# Side-chain replacements in a nanobody against an AbiEii/AbiGii family protein

The target was a nucleotidyl transferase AbiEii/AbiGii toxin family protein from the Terrabacteria group.

Target sequence: MAESKLLLQQKALQDEASEVADELRLYELLSQAGEPVRVGSSALGLMVWRDLDMTVKCSRLNQQLTAQIASELMLHAGVRELKFINDTGVYNTDPAYPDGLYIGLKYKSQRGKEWKMDIWFVDEPERQPDLKHIVTMPEQLTQERREAILQIKSDWASRDEYGKTVRSYDIYTAVLEENIRTPEQFQAWLGQRSMNKE

Starting nanobody, numbered sequentially along the chain: EVQLVESGGRLVRTGGSLRLSCAASGRTSSIIFTGWFRQAPGKEREVVAAIFSSGDTLWHADFVKGRFTISRDNAKNTVYLQMNSLKPEDTAVYYCAAYAYRPSAGYSTLYWGQGTQVTVSS

The predicted pose of the binder on its target:
Amino acid sequence: MAESKLLLQQKALQDEASEVADELRLYELLSQAGEPVRVGSSALGLMVWRDLDMTVKCSRLNQQLTAQIASELMLHAGVRELKFINDTGVYNTDPAYPDGLYIGLKYKSQRGKEWKMDIWFVDEPERQPDLKHIVTMPEQLTQERREAILQIKSDWASRDEYGKTVRSYDIYTAVLEENIRTPEQFQAWLGQRSMNKE
Amino acid sequence: EVQLVESGGRLVRTGGSLRLSCAASGRTSSIIFTGWFRQAPGKEREVVAAIFSSGDTLWHADFVKGRFTISRDNAKNTVYLQMNSLKPEDTAVYYCAAYAYRPSAGYSTLYWGQGTQVTVSS
Repeated sequence: MAESKLLLQQKALQDEASEVADELRLYELLSQAGEPVRVGSSALGLMVWRDLDMTVKCSRLNQQLTAQIASELMLHAGVRELKFINDTGVYNTDPAYPDGLYIGLKYKSQRGKEWKMDIWFVDEPERQPDLKHIVTMPEQLTQERREAILQIKSDWASRDEYGKTVRSYDIYTAVLEENIRTPEQFQAWLGQRSMNKE
Repeated sequence: EVQLVESGGRLVRTGGSLRLSCAASGRTSSIIFTGWFRQAPGKEREVVAAIFSSGDTLWHADFVKGRFTISRDNAKNTVYLQMNSLKPEDTAVYYCAAYAYRPSAGYSTLYWGQGTQVTVSS
């Protein structure tokens, strides 16, 4: 019964995400640069808030084209904030990630709801963690684990540290790899992990 | 629902080639990606490769190192795994699975075929 409420909320967010993508002509615009792929919570069916994440598989990164796409997006009514990051070459300092170009949006939808969008462009998709996650995580997502993730995310969505020191993938790791099931267990797990990191 | 039928598994010699097929039926428009998984005796099931319903490769495991290619015939809702340069360690049951949206649940889940045996003799 309680899990049914979070699953219904997740379903409603999935439907709204599709509407928002249509409002922005997002797939059409991103297809100019490569193959756009839905990733993250909207791809995995783990939505608690209005985030739509995309990875564009490019044959070759093209900053000029990416900048053109960004300019078209920022001229759309409802886009109030756009962020561009060049994370290629010397700017990419983390060997766990491929070179990439990034567009971040804050978009107020036709329903008057604020959406956040993280869009990465990559030309080494086999190295992109979010593409790997949508392939490897679904087998692990039993109904019990999905409900635990939604509950923990829902509890943490109101906390100030979320999105800063705690990310969704910390929750996924805790539930899928460490058998964590509740927000209290997750809090304890975070504390233990910090102590063990040294 | 989504139903998957694998075919093509058989005995082949080391260095040989084999193509596996996975035909999808039912609510195939709900499929986001299709993947090949394998389970060798005494080992856990592992992802081999995955392909989007659009036809672009989503991902492949390091162990295939260009020996295996996943592809799709959109007109027939069929996904293939071309396996070249086969080795005895490729011996496994190969499973097809589709990640498909389930409207009643509001999220996607994996639908599995029954598997096809590939045996590579030394």

All structures and binding effects described here were predicted by computation, and none was measured experimentally.

## Step 1: T57R and Y99M

The nanobody's T57, in CDR2, made a backbone hydrogen bond with target K57. Its Y99, in CDR3, hydrogen-bonded to the backbone of target A43 and rested on target P138.

Together the replacements were expected to reduce affinity sharply. No reliable binding pose emerged, and neither could be blamed individually.

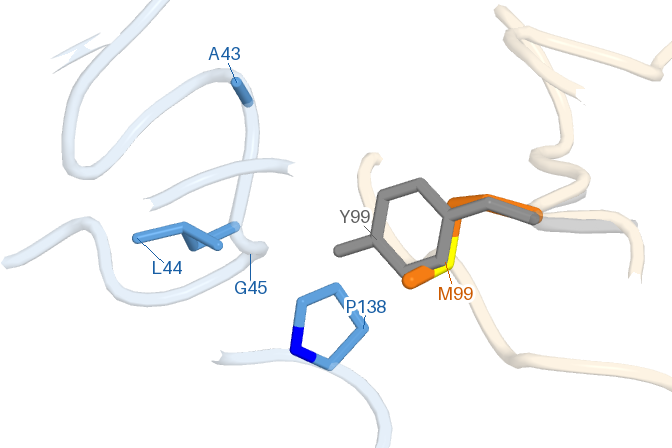
Y99M overlaid on the earlier pose, with the old side chain gray, the new one orange, and target A43, L44, G45 and P138 blue. The close-ups each come from a single predicted structure, whose polar contacts are dashed; the text counts only contacts that most of the models share.

## Step 2: Y107S

In CDR3, Y107 lay against target G45 and R146.

A large reduction in affinity was expected, and the complex could not be modelled reliably. Serine may have offered too little packing surface.

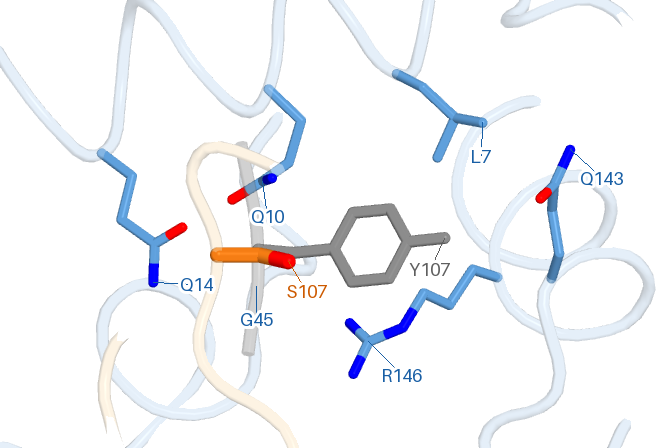
Y107S near target G45 and R146.

## Step 3: Y99N

This time Y99, the partner of target A43 and P138, was replaced alone.

Asparagine was expected to reduce affinity greatly, leaving the nanobody's placement uncertain. Although it can form hydrogen bonds, it probably lacked tyrosine's reach and broad ring.

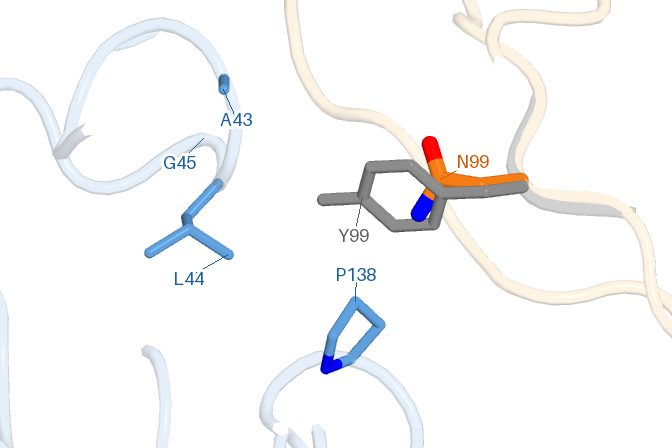
Y99N overlaid on the earlier pose, beside target A43 and P138.

## Step 4: Y99F and G106E

Y99 gave up the hydroxyl available to target A43, while CDR3's G106, whose backbone bonded to target Q10, acquired an acidic side chain.

The pair was expected to reduce affinity severely, and no dependable pose was found. The missing hydroxyl, the added glutamate or both could have been responsible.

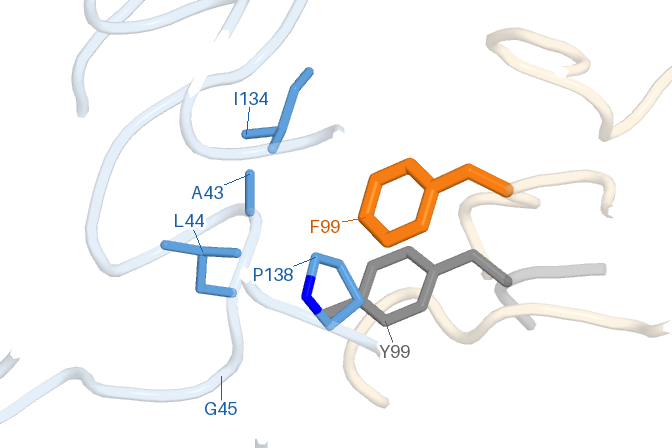
Y99F near target A43, I134 and P138.

## Step 5: F33W, S108P and T109V

F33, in CDR1, sat against target I134 and V135. In CDR3, S108 grazed target R146 and T109 had no lasting contact.

These replacements were expected to enhance affinity greatly over the start, and all three entered the working design. W33 kept the packing and added a hydrogen bond to the backbone of target I134, plausibly through its indole NH. P108 brushed target A43, G45 and R146, V109 remained unengaged, and framework F37 gained contact with target E139. Proline may have stiffened the loop, but the credit could not be divided.

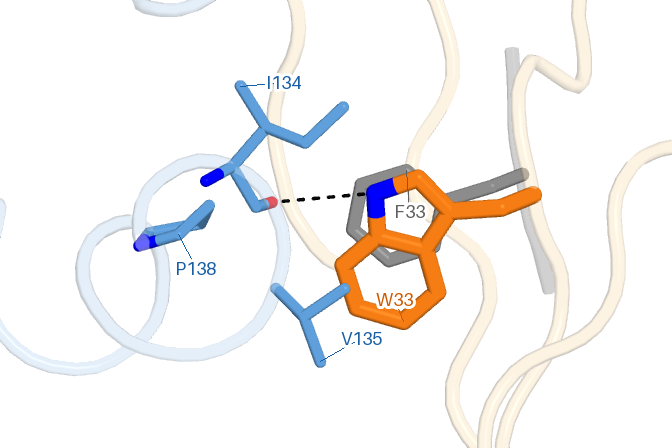
F33W beside target I134, V135 and P138.

## Step 6: W33V

W33 covered target I134 and V135 and bonded to the former's backbone.

Valine was expected to reduce affinity drastically, and no trustworthy pose remained. Hydrophobicity alone seemed insufficient, since this small side chain has neither a ring nor a hydrogen-bond donor.

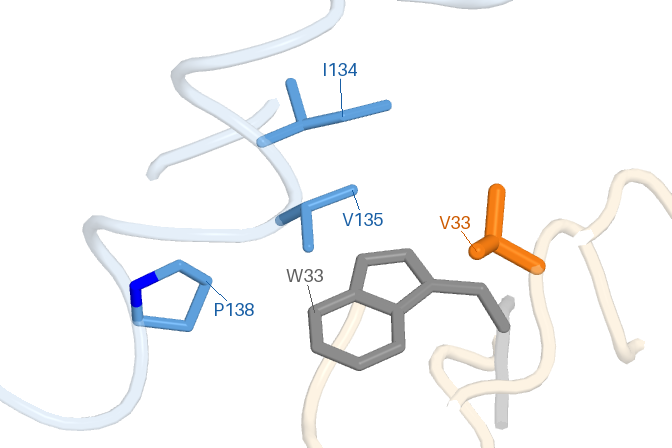
W33V beside target I134, V135 and P138.

## Step 7: W59Y and Y107T

CDR2's W59 leaned on target K132 and V135, and Y107 on target G45 and R146.

Enhanced affinity was expected, so both joined the working design. Y59 additionally reached target T136, T107 retained only target G45, and framework V47 lost target V135. Tyrosine may have fitted the helix better, although neither replacement was isolated. Position 107 evidently needed no ring here; threonine's methyl perhaps supplied packing that serine had lacked, though the surrounding residues also differed.

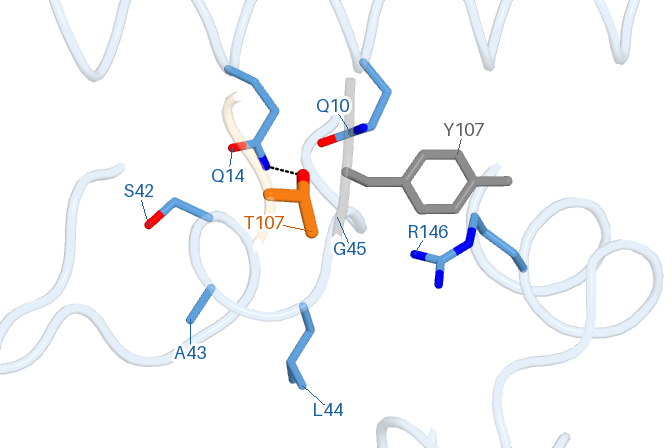
Y107T near target A43, G45 and R146.

## Step 8: G106I

By now G106 only skimmed target Q14.

Isoleucine was expected to reduce affinity substantially, despite settling against target Q14 and D15. Those contacts did not explain the loss; the loop may have needed glycine's backbone freedom.

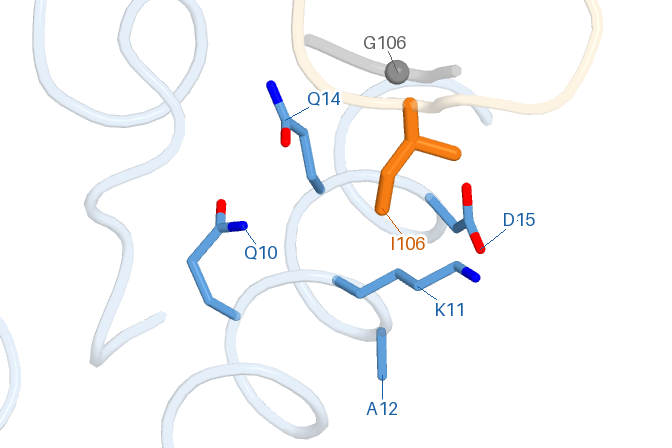
G106I near target Q10, Q14 and D15.

## Step 9: S54P, L58T and Y59W

Within CDR2, S54 hydrogen-bonded to target E35, L58 contacted target L131 and V135, and Y59 spanned target K132, V135 and T136.

Affinity was expected to stay essentially unchanged, and the working design stood. P54 had no lasting contact, T58 grazed target E126, and W59 kept tyrosine's partners. The nanobody's F52 traded target K57 for I134 and V135, while its T57 met target P125. Gains and losses may have cancelled.

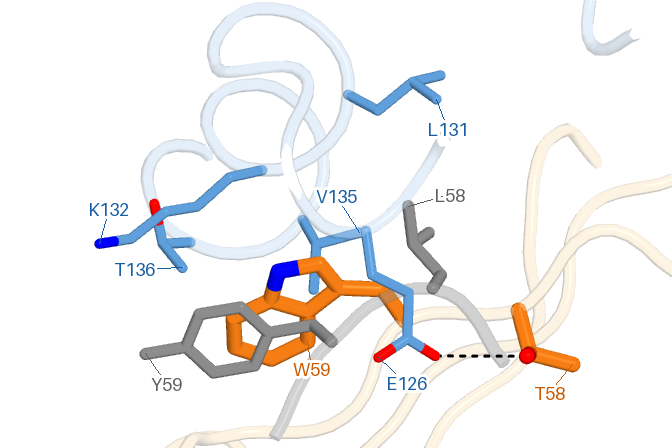
Y59W and L58T with target E126, L131, K132, V135 and T136.

## Step 10: W33Y

W33 supplied both packing and a hydrogen bond at target I134, and also touched target V135.

Reduced affinity was expected with tyrosine, although it preserved these contacts. Elsewhere, I32 gained target V37, V47 gained target V135 and T136, and T107 lost target G45. The smaller ring possibly covered the hydrophobic patch less completely.

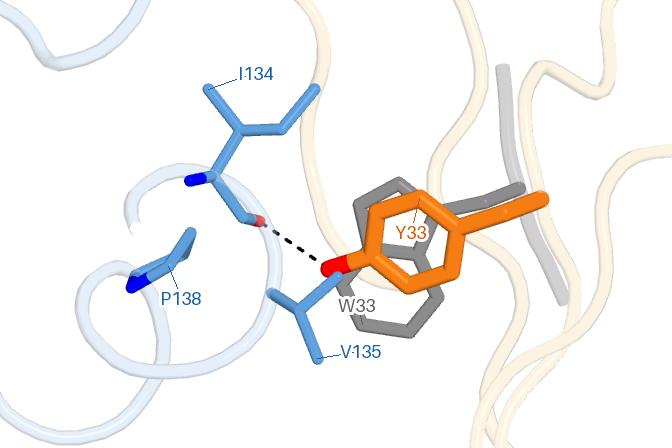
W33Y beside target I134, V135 and P138.

## Step 11: W33M and F52E

W33 engaged target I134 and V135, while CDR2's F52 nestled among target V37, K57 and L131.

The combination was expected to reduce affinity steeply and yielded no credible pose. Removing two rings and bringing a charge to a largely nonpolar surface probably hurt, in unknown proportions.

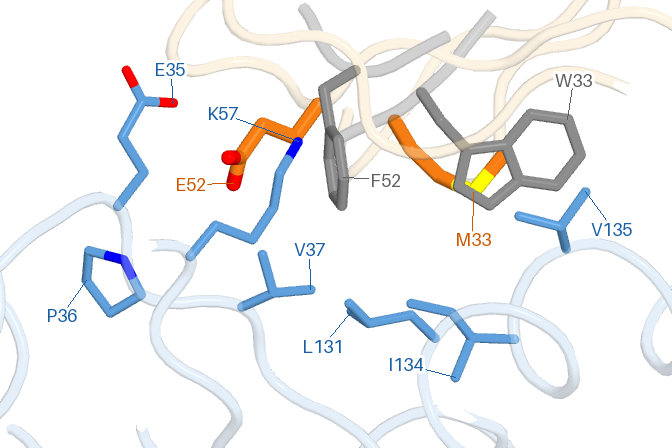
F52E and W33M with target V37, K57, L131, I134 and V135.

## Step 12: I32F

CDR1's I32 made only glancing contact with target V37 and I134.

Phenylalanine was expected to reduce affinity. It found no stable partner, while F52 gained target E35 and T107 lost target G45. The extra bulk may have disturbed the loops without adding useful packing.

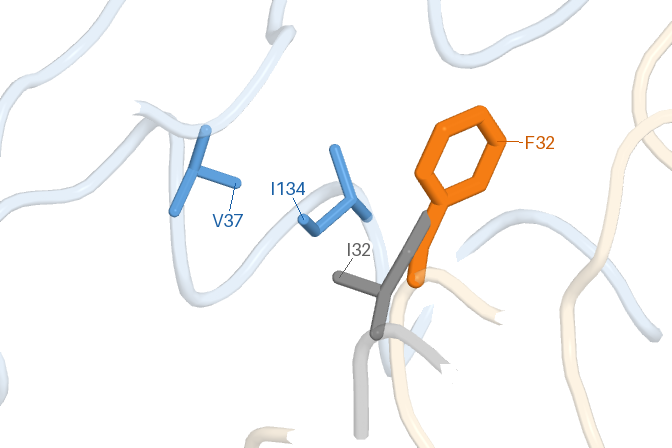
I32F near target V37 and I134.

## Step 13: L58T

L58, resting on target L131 and V135, was now replaced alone.

Threonine was expected to enhance affinity and became part of the working design. T58 formed a backbone hydrogen bond with target E126, F52 shifted from target K57 to I134 and V135, and S54 pressed against target E35. D56 lost a salt bridge with target K57. The smaller side chain probably let CDR2 settle differently, a benefit that the accompanying replacements in step 9 may have masked.

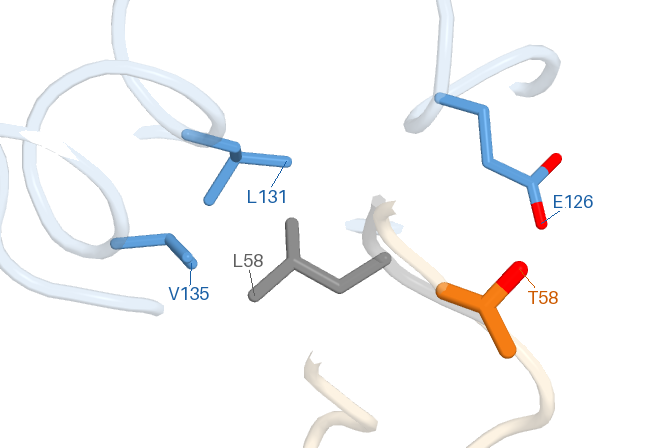
L58T near target E126, L131 and V135.

## Step 14: W33Y and Y59W

Both residues faced one target helix, W33 at its I134 and V135, and Y59 at its K132, V135 and T136.

A major reduction in affinity was expected. Both new rings kept those partners, and only S54's packing against target E35 disappeared, so the contacts explained little. W33Y alone had cost less, suggesting that Y59W contributed, although the working design had since changed.

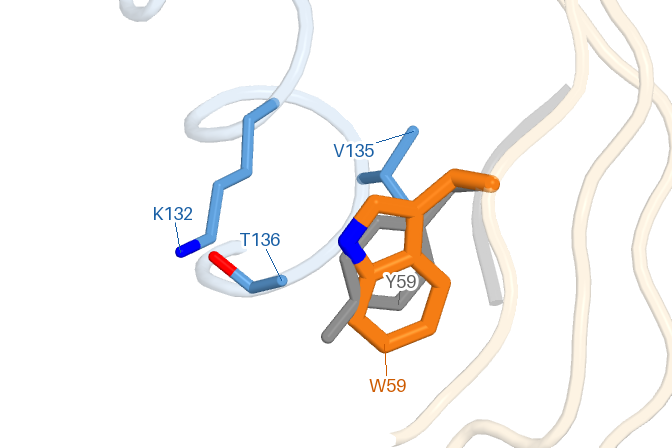
Y59W beside target K132, V135 and T136.

## Step 15: D56R and Y59N

CDR2's D56 lightly touched target E126, while Y59 lay across target K132, V135 and T136.

Together they were expected to reduce affinity strongly. R56 had no persistent partner, and N59 merely brushed target L131, K132 and V135. Neighboring CDR2 contacts with target E35 and K57 rearranged. Losing the aromatic surface was a plausible cause, though the charge reversal could also have mattered.

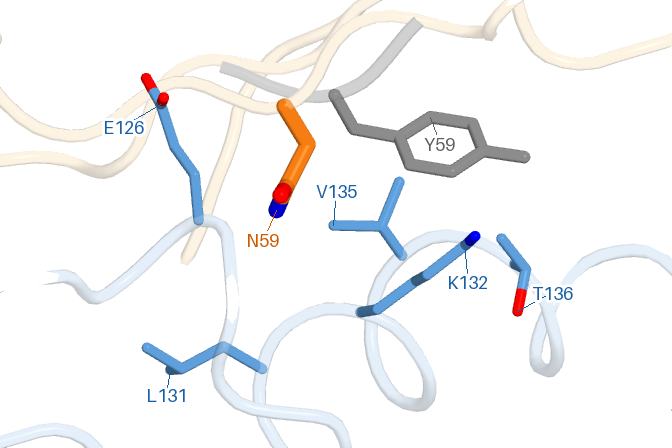
Y59N near target L131, K132, V135 and T136.

## Step 16: A50W

The methyl group of CDR2's A50 sat against target V135.

Tryptophan was expected to reduce affinity by a wide margin. It still touched target V135, but T58 lost its bond to target E126, and S54 and Y59 lost packing against target E35 and T136, respectively. The large ring likely wedged CDR2 away.

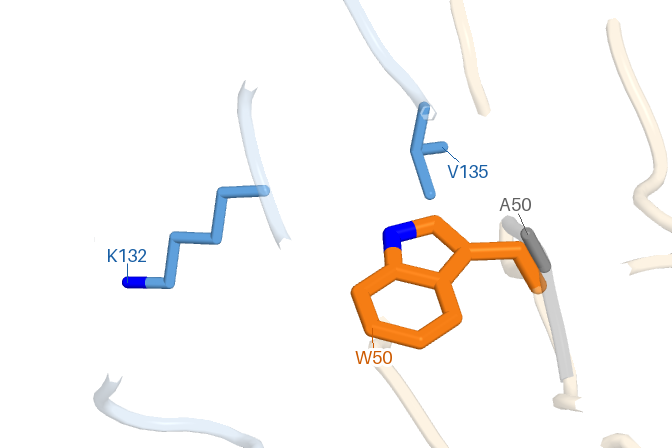
A50W near target K132 and V135.

## Step 17: A50V

A50, next to target V135, received a more modest increase in size.

Valine was expected to reduce affinity, though less than tryptophan. It kept that contact, and hydrogen bonds appeared from D56 and T57 to target E35 and from Y101 to target R38. However, W33 lost packing against target I134, and S54 and T58 lost backbone bonds with target K57 and E126. The penalty grew with size, suggesting a tight space.

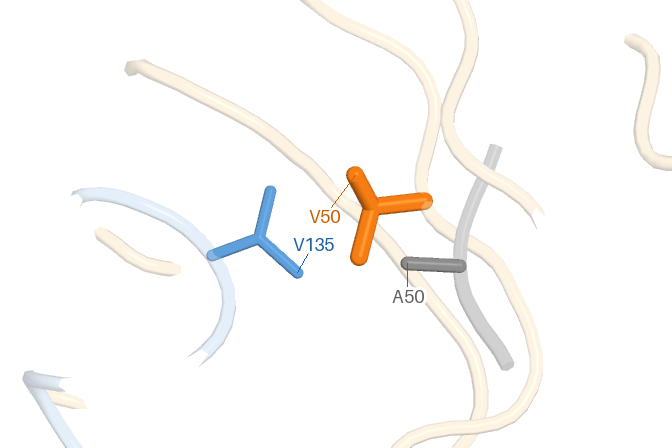
A50V beside target V135.

## What the predictions favored

The best design came from step 13 and carried F33W, L58T, W59Y, Y107T, S108P and T109V. Together these were expected to enhance affinity greatly over the start, and the interface was modelled with confidence.

Final nanobody: EVQLVESGGRLVRTGGSLRLSCAASGRTSSIIWTGWFRQAPGKEREVVAAIFSSGDTTYHADFVKGRFTISRDNAKNTVYLQMNSLKPEDTAVYYCAAYAYRPSAGTPVLYWGQGTQVTVSS

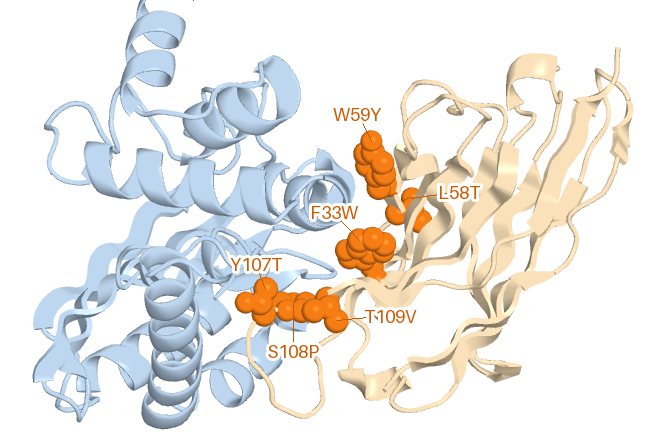
The whole final complex, with the target pale blue, the nanobody pale orange, and side chains differing from the start as orange spheres.

The predictions favored aromatic side chains around the target helix bearing I134 and V135: tryptophan at nanobody position 33, phenylalanine at 52 and tyrosine at 59, with a small alanine at 50. Compact polar S54 and T58 supplied hydrogen bonds to target E35, K57 and E126.

In CDR3, they favored tyrosine at 99 against target A43 and P138, and glycine at 106. T107 and P108 fitted beside target G45 and A43, though each arrived with other replacements. The nanobody's F37, L110 and W112 surrounded target E139, and its R45 provided a salt bridge there, but these four were never varied.

The predictions argued against smaller side chains at 33, asparagine at 99, serine at 107, and added bulk at 32, 50 or 106.